# Substitutions in a minibinder against a cupin domain-containing protein

The target was a cupin domain-containing protein from Nocardioides pantholopis.

Target sequence: MDPLLSAQLLADLPPVEVAPGVVRRSLFSSDRLTAWVIDFEPGSRWPEVDHHGEEERYFVLSGELIEDGQRIPAGSYVRWAAGSSHQPSSEVGARILGHNVVGPHS

Starting binder sequence: MSVFDLFFRPLERVADLVDSPRARALRRAVRDFREAARNPRGSPAARERFEDAALAVIEQVDAVVDELERRRRERRSS

Computed backbone of the complex, before any changes:
Amino acid sequence: MDPLLSAQLLADLPPVEVAPGVVRRSLFSSDRLTAWVIDFEPGSRWPEVDHHGEEERYFVLSGELIEDGQRIPAGSYVRWAAGSSHQPSSEVGARILGHNVVGPHS
Amino acid sequence: MSVFDLFFRPLERVADLVDSPRARALRRAVRDFREAARNPRGSPAARERFEDAALAVIEQVDAVVDELERRRRERRSS
């Protein structure tokens, strides 16, 4: 059974620390799309400029994210075009819920 | 918090931001996604239905966001 498709607690999903204070949990992954949650502790930053060939979208669910010097508060929905580069960080901490949409099937 | 609740709360907030026709289209897509997410997956067909429903929600959220941005631009230029 796919955990995303049943009553599963977020805390039970395998955490992956991608940088000090930055933890990613995968919600769904397929050839067509991925969905995930990332938690930023206060003062944390994505480990390097993130360059992706997929469209990326996320909701800021709590706290505040910083992208390109702009503060993005909870309640925001952010869209990044395929081929974009960015390096998100958070001074106060944040939780974001995101998904990437893969282009033409490979 | 359950993974199910995590997905659906932000989507309901988005639907609340727009007028009736666009809100209905988004809520329909969310309903279809919710149904697809309840059916246990073990077959390729069920997984494909879930993926299609998820992509449809993303498309409808994009449409809402595009409309809100368009209206914001119109207010500034009037």

Every structure and outcome here was computed rather than measured.

## Round 1: D62->E + D66->Q

In binder helix 3, D62 formed salt bridges with target R57 and R79, and D66 with R79. Basically, the substitutions pushed predicted binding sharply downward. The binder could no longer be placed reliably. Lengthening one acid while neutralizing another may have disrupted their pairing with the arginines.

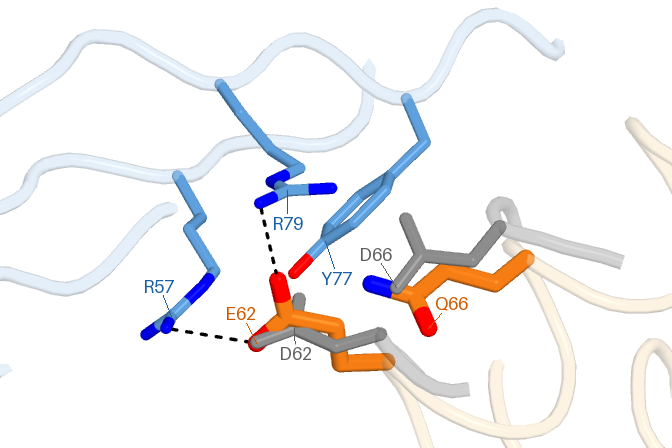
D62->E + D66->Q near target R57, Y77 and R79, with old side chains gray, new ones orange and target residues blue. In every panel, a dashed line is a polar contact in that particular model; some don't hold up in repeat predictions, and the text doesn't count them.

## Round 2: L11->V + I58->L

Binder L11, in helix 1, grazed target F59, while I58, in helix 3, lay against target R57 and H99. The pair likely disfavored complex formation. V11 met F59, but L58 kept only H99, suggesting that altered branching fitted less well.

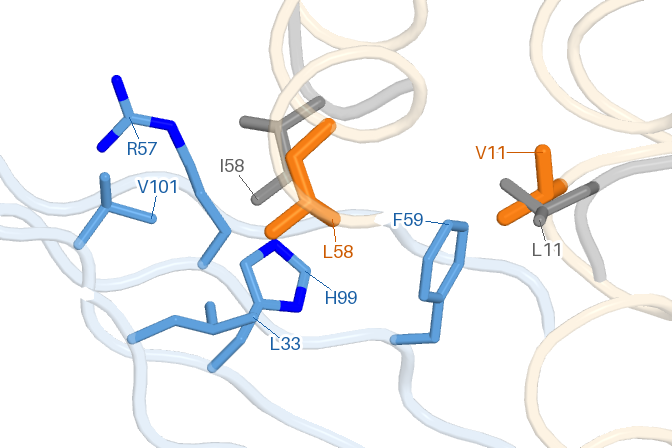
L11->V + I58->L near target R57, F59 and H99.

## Round 3: F50->A

F50, in binder helix 3, rested on target L5 and F28. Alanine here lowered predicted affinity. Both contacts vanished and the binder shifted, probably because a methyl group could not cover the same hydrophobic surface.

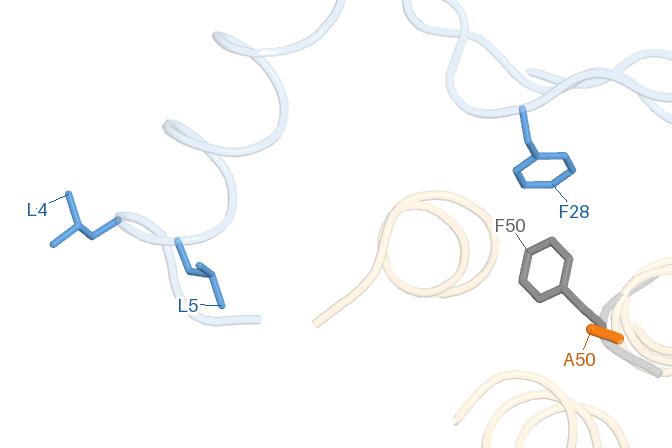
F50->A near target L5 and F28.

## Round 4: F7->L + D66->A

Binder F7, in helix 1, touched target L27, A35 and L97, while D66 paired with target R79. Together, the substitutions moved predicted binding essentially nowhere and were not kept. L7 retained only L27 and the salt bridge disappeared, although new contacts, including binder L6 with target L27, may have compensated.

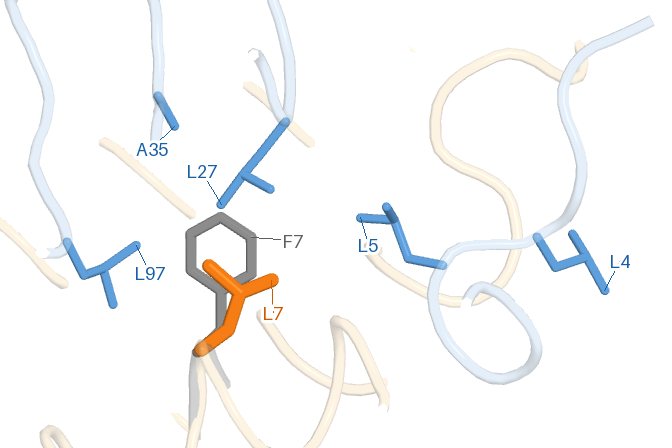
F7->L near target L27, A35 and L97.

## Round 5: P10->V + V65->Q

Binder P10, in helix 1, met target F59, and V65, in helix 3, met target Y77 and R79. The combination likely disfavored complex formation. V10 kept F59, Q65 kept only Y77, and the binder shifted, losing backbone hydrogen bonds to target Q8 and L10. Either removing proline's ring or adding a polar amide could have been responsible.

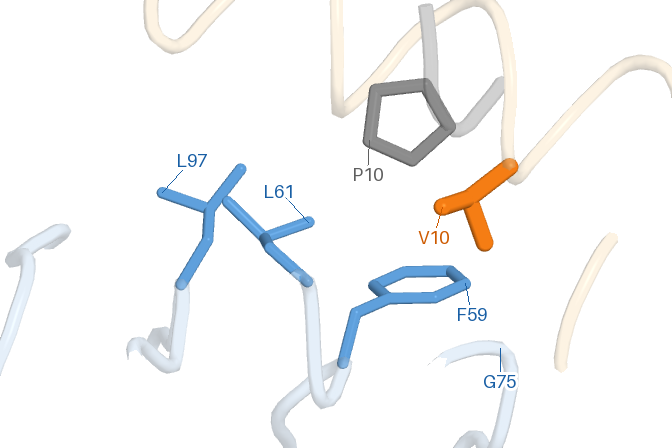
P10->V near target F59, L61 and L97.

## Round 6: F7->W

The current lead was still the starting binder, whose F7 contacted target L27, A35 and L97. Tryptophan raised predicted affinity greatly, and this design became the current lead.

W7 touched target L27, L33, A35 and H99, and formed a hydrogen bond to H99. The binder shifted, giving up its N-terminal backbone hydrogen bonds as its M1 settled against target M1, L5 and L9. The indole probably suited this site by offering both a broad nonpolar face and an NH group for the histidine, a donor that phenylalanine and leucine lack.

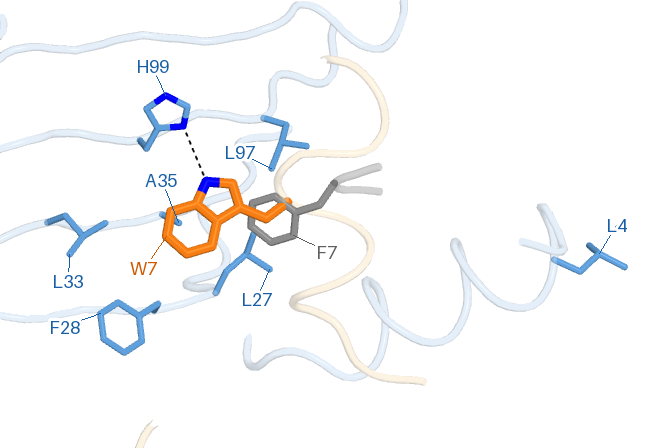
F7->W near target L27, L33, A35 and H99.

## Round 7: D52->E + I58->L

In binder helix 3, D52 paired with target R32, and I58 touched target H99 and V101. Overall, the substitutions pushed modelled binding downward. E52 preserved the salt bridge, whereas L58 lost V101 and binder E51 lost packing against target R32 and L33. Poorer shape matching seemed likelier than lost charge pairing.

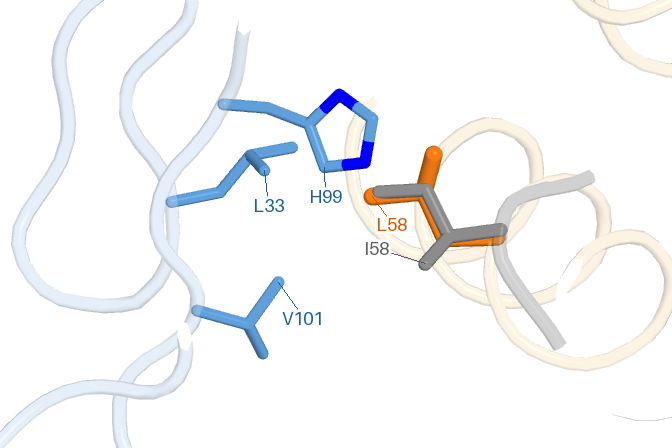
I58->L near target L33, H99 and V101.

## Round 8: R47->F + E48->R

In binder helix 3, R47 had no lasting target partner, and E48 only brushed target R32. The pair likely favored complex formation, and both joined W7 in the current lead.

F47 lay against target S30, while R48 remained marginal. Binder W7 and F33 gained contact with target F28, and binder L11 with target H99. The new ring may have extended the packed surface, although neither substitution was tested alone.

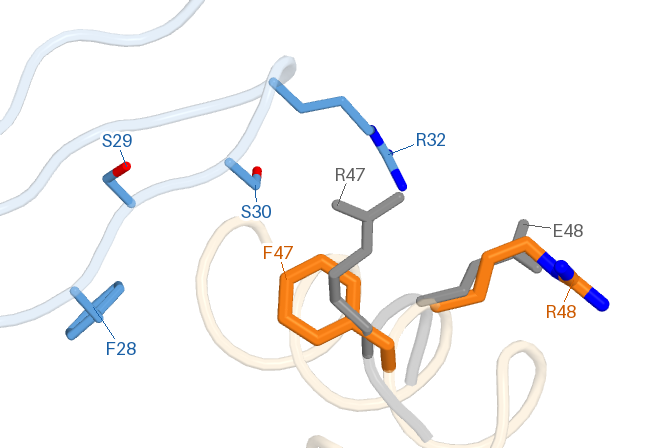
R47->F + E48->R near target F28, S30 and R32.

## Round 9: M1->L

The binder's N-terminal M1 touched target L5 and L9. Leucine left predicted affinity about unchanged and was not adopted. It kept both contacts and added target M1, suggesting that either hydrophobic side chain served.

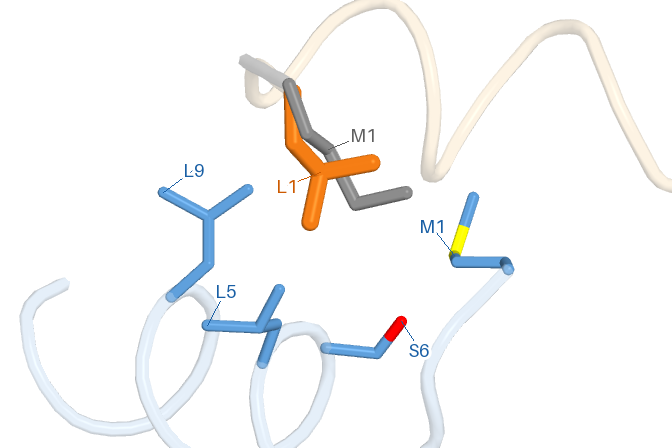
Binder M1->L near target M1, L5 and L9.

## Round 10: R9->E

R9, in binder helix 1, skimmed target M1. In essence, reversing its charge pushed predicted binding downward. E9 contacted M1 more fully, but binder F33 lost target F28, and binder E51 lost packing against target S30. The local contacts did not explain the decline.

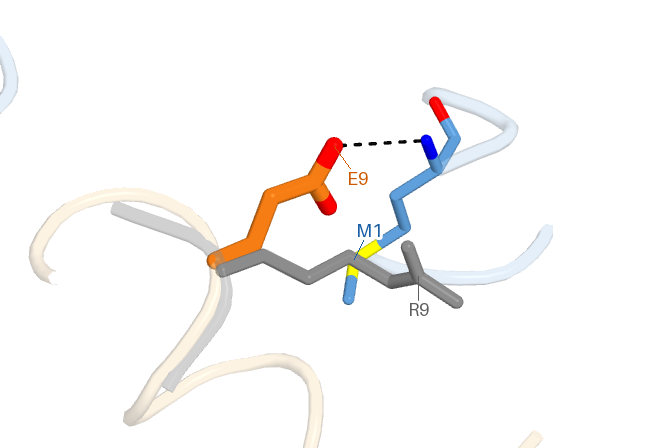
R9->E near target M1.

## Round 11: I58->L + D62->E

Binder I58 touched target H99, while D62 bridged target R57 and R79 and made a backbone hydrogen bond with R79. The pair likely disfavored complex formation strongly. L58 kept H99, and E62 kept both bridges but moved its hydrogen bond to target Y77. Binder W7 also lost its hydrogen bond to H99, suggesting that conservative substitutions could disturb geometry across the interface.

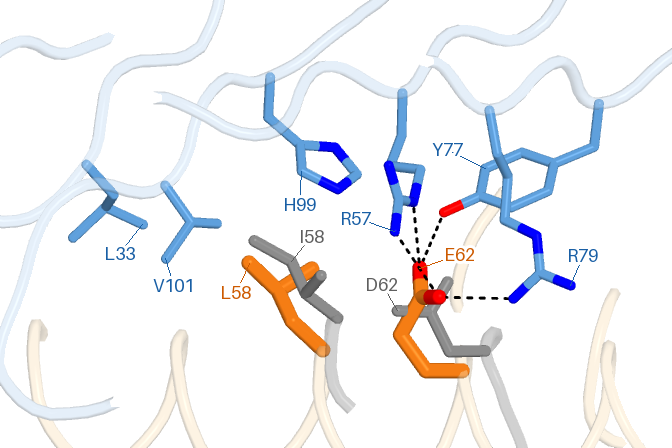
I58->L + D62->E near target R57, Y77, R79 and H99.

## Round 12: V3->I + F33->Y

Binder V3, in helix 1, contacted target L13, and F33, in helix 2, contacted target F28. Enlarging both lowered predicted affinity greatly. I3 switched to target L27, and Y33 held no persistent contact. The added methyl or hydroxyl may have been hard to accommodate.

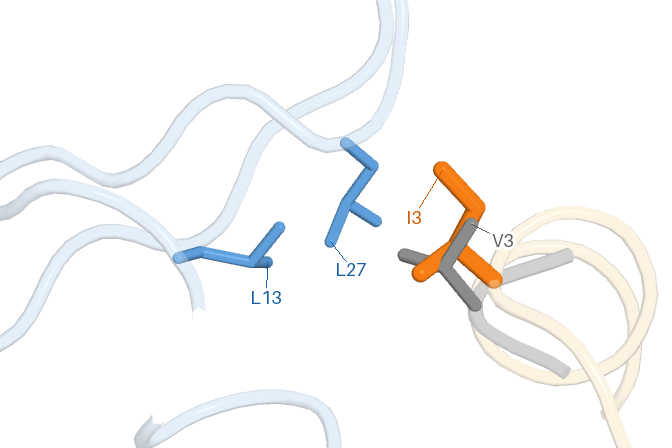
V3->I near target L13 and L27.

## Round 13: D32->P

D32, in binder helix 2, had no regular target partner. Basically, proline pushed computed binding downward. It made no lasting contact either, and target L33 exchanged binder E51 for A54. Lacking a backbone NH, proline may have distorted the helix.

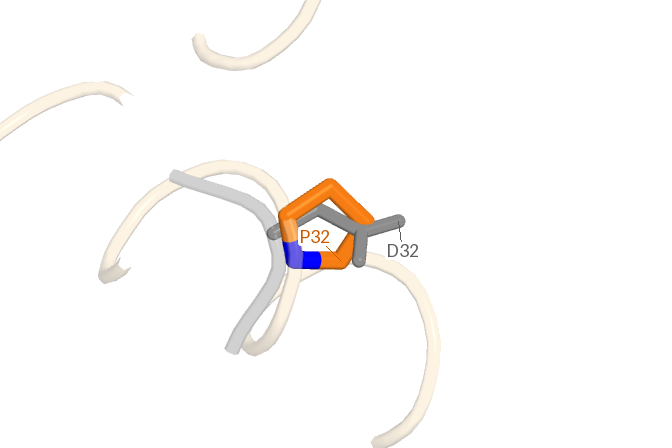
D32->P, with no target residue close enough to draw.

## Round 14: R9->E + D62->E

Binder R9 lay at the fringe of target M1, and D62 paired with target R57 and R79. The substitutions likely disfavored complex formation. E9 met M1, while E62 kept both bridges and exchanged the backbone hydrogen bond with R79 for one to target Y77. Since R9->E alone had also fared worse, the share due to E62 remained unclear.

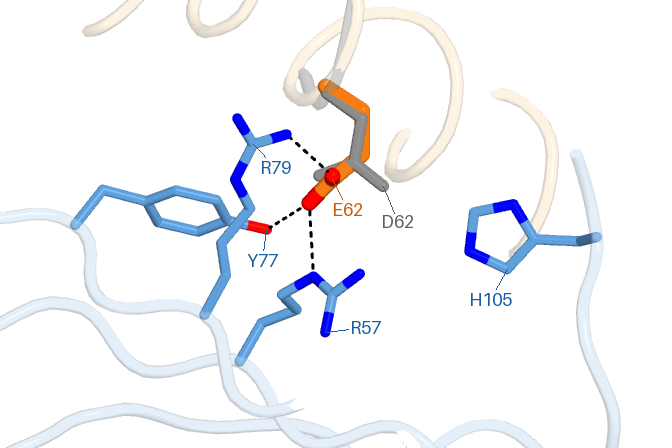
D62->E near target R57, Y77 and R79.

## Round 15: R41->D + V61->L

Binder loop residue R41 grazed target S29, and V61, in helix 3, rested against target Y77. These substitutions lowered expected affinity greatly. D41 found no partner, and L61 reached target F59 as well as Y77, but binder W7, L11 and F33 lost target L27, H99 and F28, respectively. The added bulk or reversed charge may have unsettled that packing.

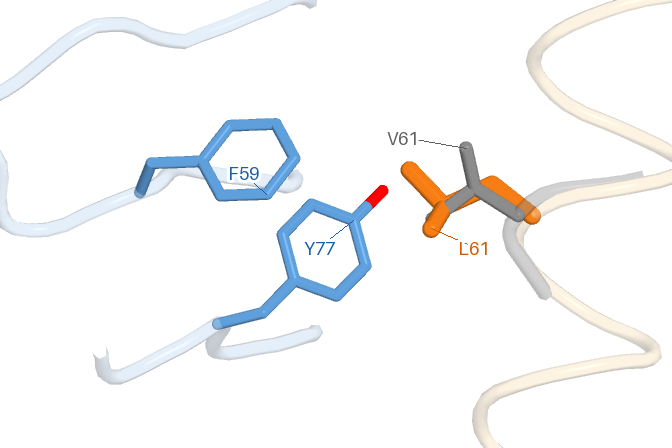
V61->L near target F59 and Y77.

## Round 16: F4->V + F50->Y

Binder F4, in helix 1, and F50 both leaned on target F28. Together, the substitutions drove predicted binding far downward. Y50 kept the contact and V4 did not. Thinning the aromatic cluster was a plausible cause, though a cost from the tyrosine hydroxyl could not be excluded.

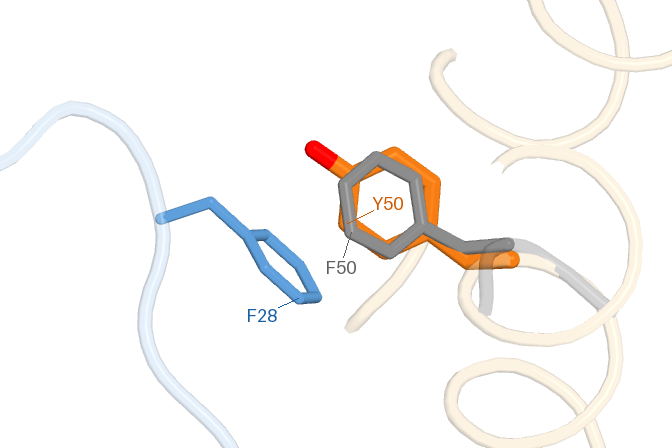
F50->Y near target F28.

## Round 17: I58->R

Binder I58 lay against target H99. Arginine likely disfavored complex formation by a wide margin. R58 touched target H99 and V101 and formed a salt bridge with target E55, but also approached target R57. Repulsion and the cost of burying a charge probably outweighed the new pairing.

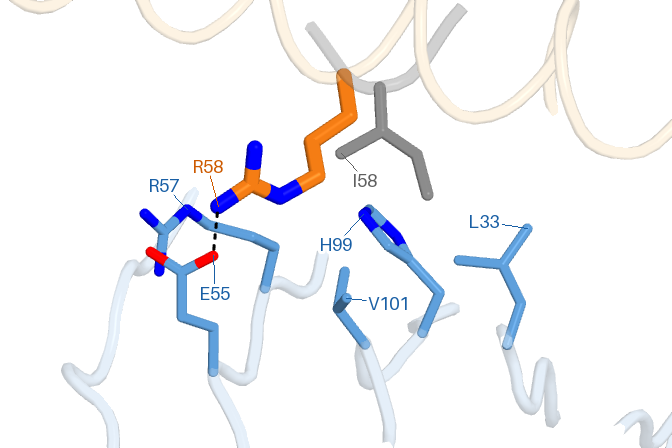
I58->R near target E55, R57, H99 and V101.

## Round 18: L6->R + F33->L

Binder L6, in helix 1, nestled among target S6, L9, L10 and L27, while F33 met target F28. The pair lowered modelled affinity sharply. R6 touched only target L5 and L9, and L33 of the binder lost F28. A charge probably suited the leucine-rich patch poorly, and the missing ring may have added to the cost.

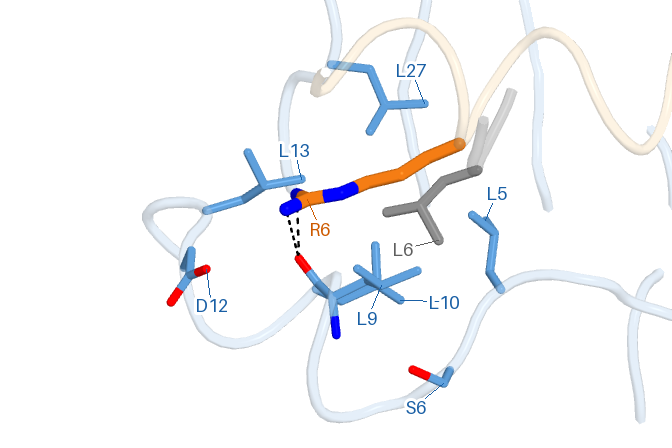
L6->R near target L5, L9, L10 and L27.

## Round 19: L11->M

Binder L11 contacted target H99. Methionine moved predicted binding essentially nowhere and was not retained. M11 kept H99 and, along with binder V14, reached target F59. The cost of ordering a more flexible side chain may have offset the extra contact.

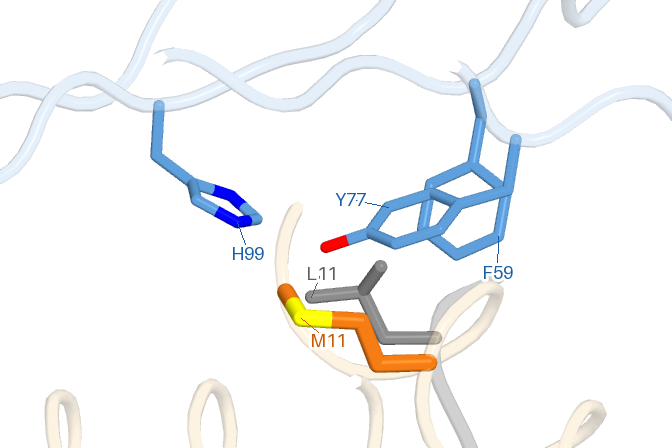
L11->M near target F59 and H99.

## The resulting design

The best design carried F7->W + R47->F + E48->R and was predicted to bind far better than the starting binder.

Final binder sequence: MSVFDLWFRPLERVADLVDSPRARALRRAVRDFREAARNPRGSPAAFRRFEDAALAVIEQVDAVVDELERRRRERRSS

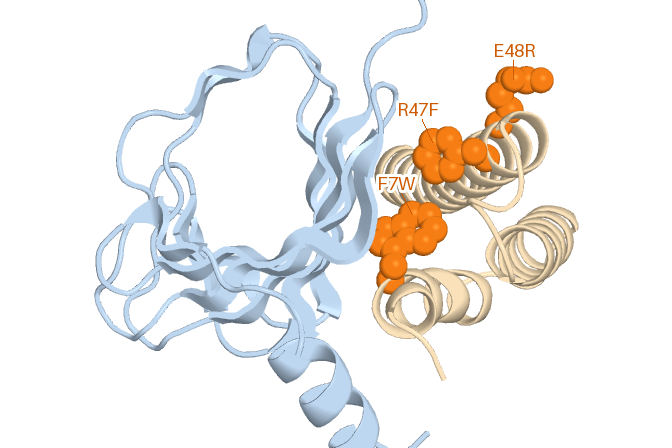
The final complex, with the target pale blue, the binder pale orange and the substituted side chains as orange spheres.

## What the predictions favored

The clearest preference was for tryptophan at binder position 7, covering target L27, F28, A35 and L97 while hydrogen bonding to H99. Around it, the predictions favored a nonpolar binder face: V3 and L6 against the target's leucines, P10 beside target F59, and F4, F33 and F50 around target F28. Binder F47 and R48 were favored as a pair, and positions 1 and 11 accepted either leucine or methionine.

Along binder helix 3, the favored design placed I58 against target H99, and V61 and V65 against target Y77. Its acids faced the target's arginines: E51 and D52 at R32, D62 at R57 and R79, and D66 and E69 at R79. Every design with L58 or E62 fared worse, although each carried a second substitution.

The predictions argued against arginine at binder position 58, alanine at 50, glutamate at 9 and proline at 32. On evidence from paired substitutions only, they also discouraged a charge at position 6 and replacing the phenylalanines at 4 and 33.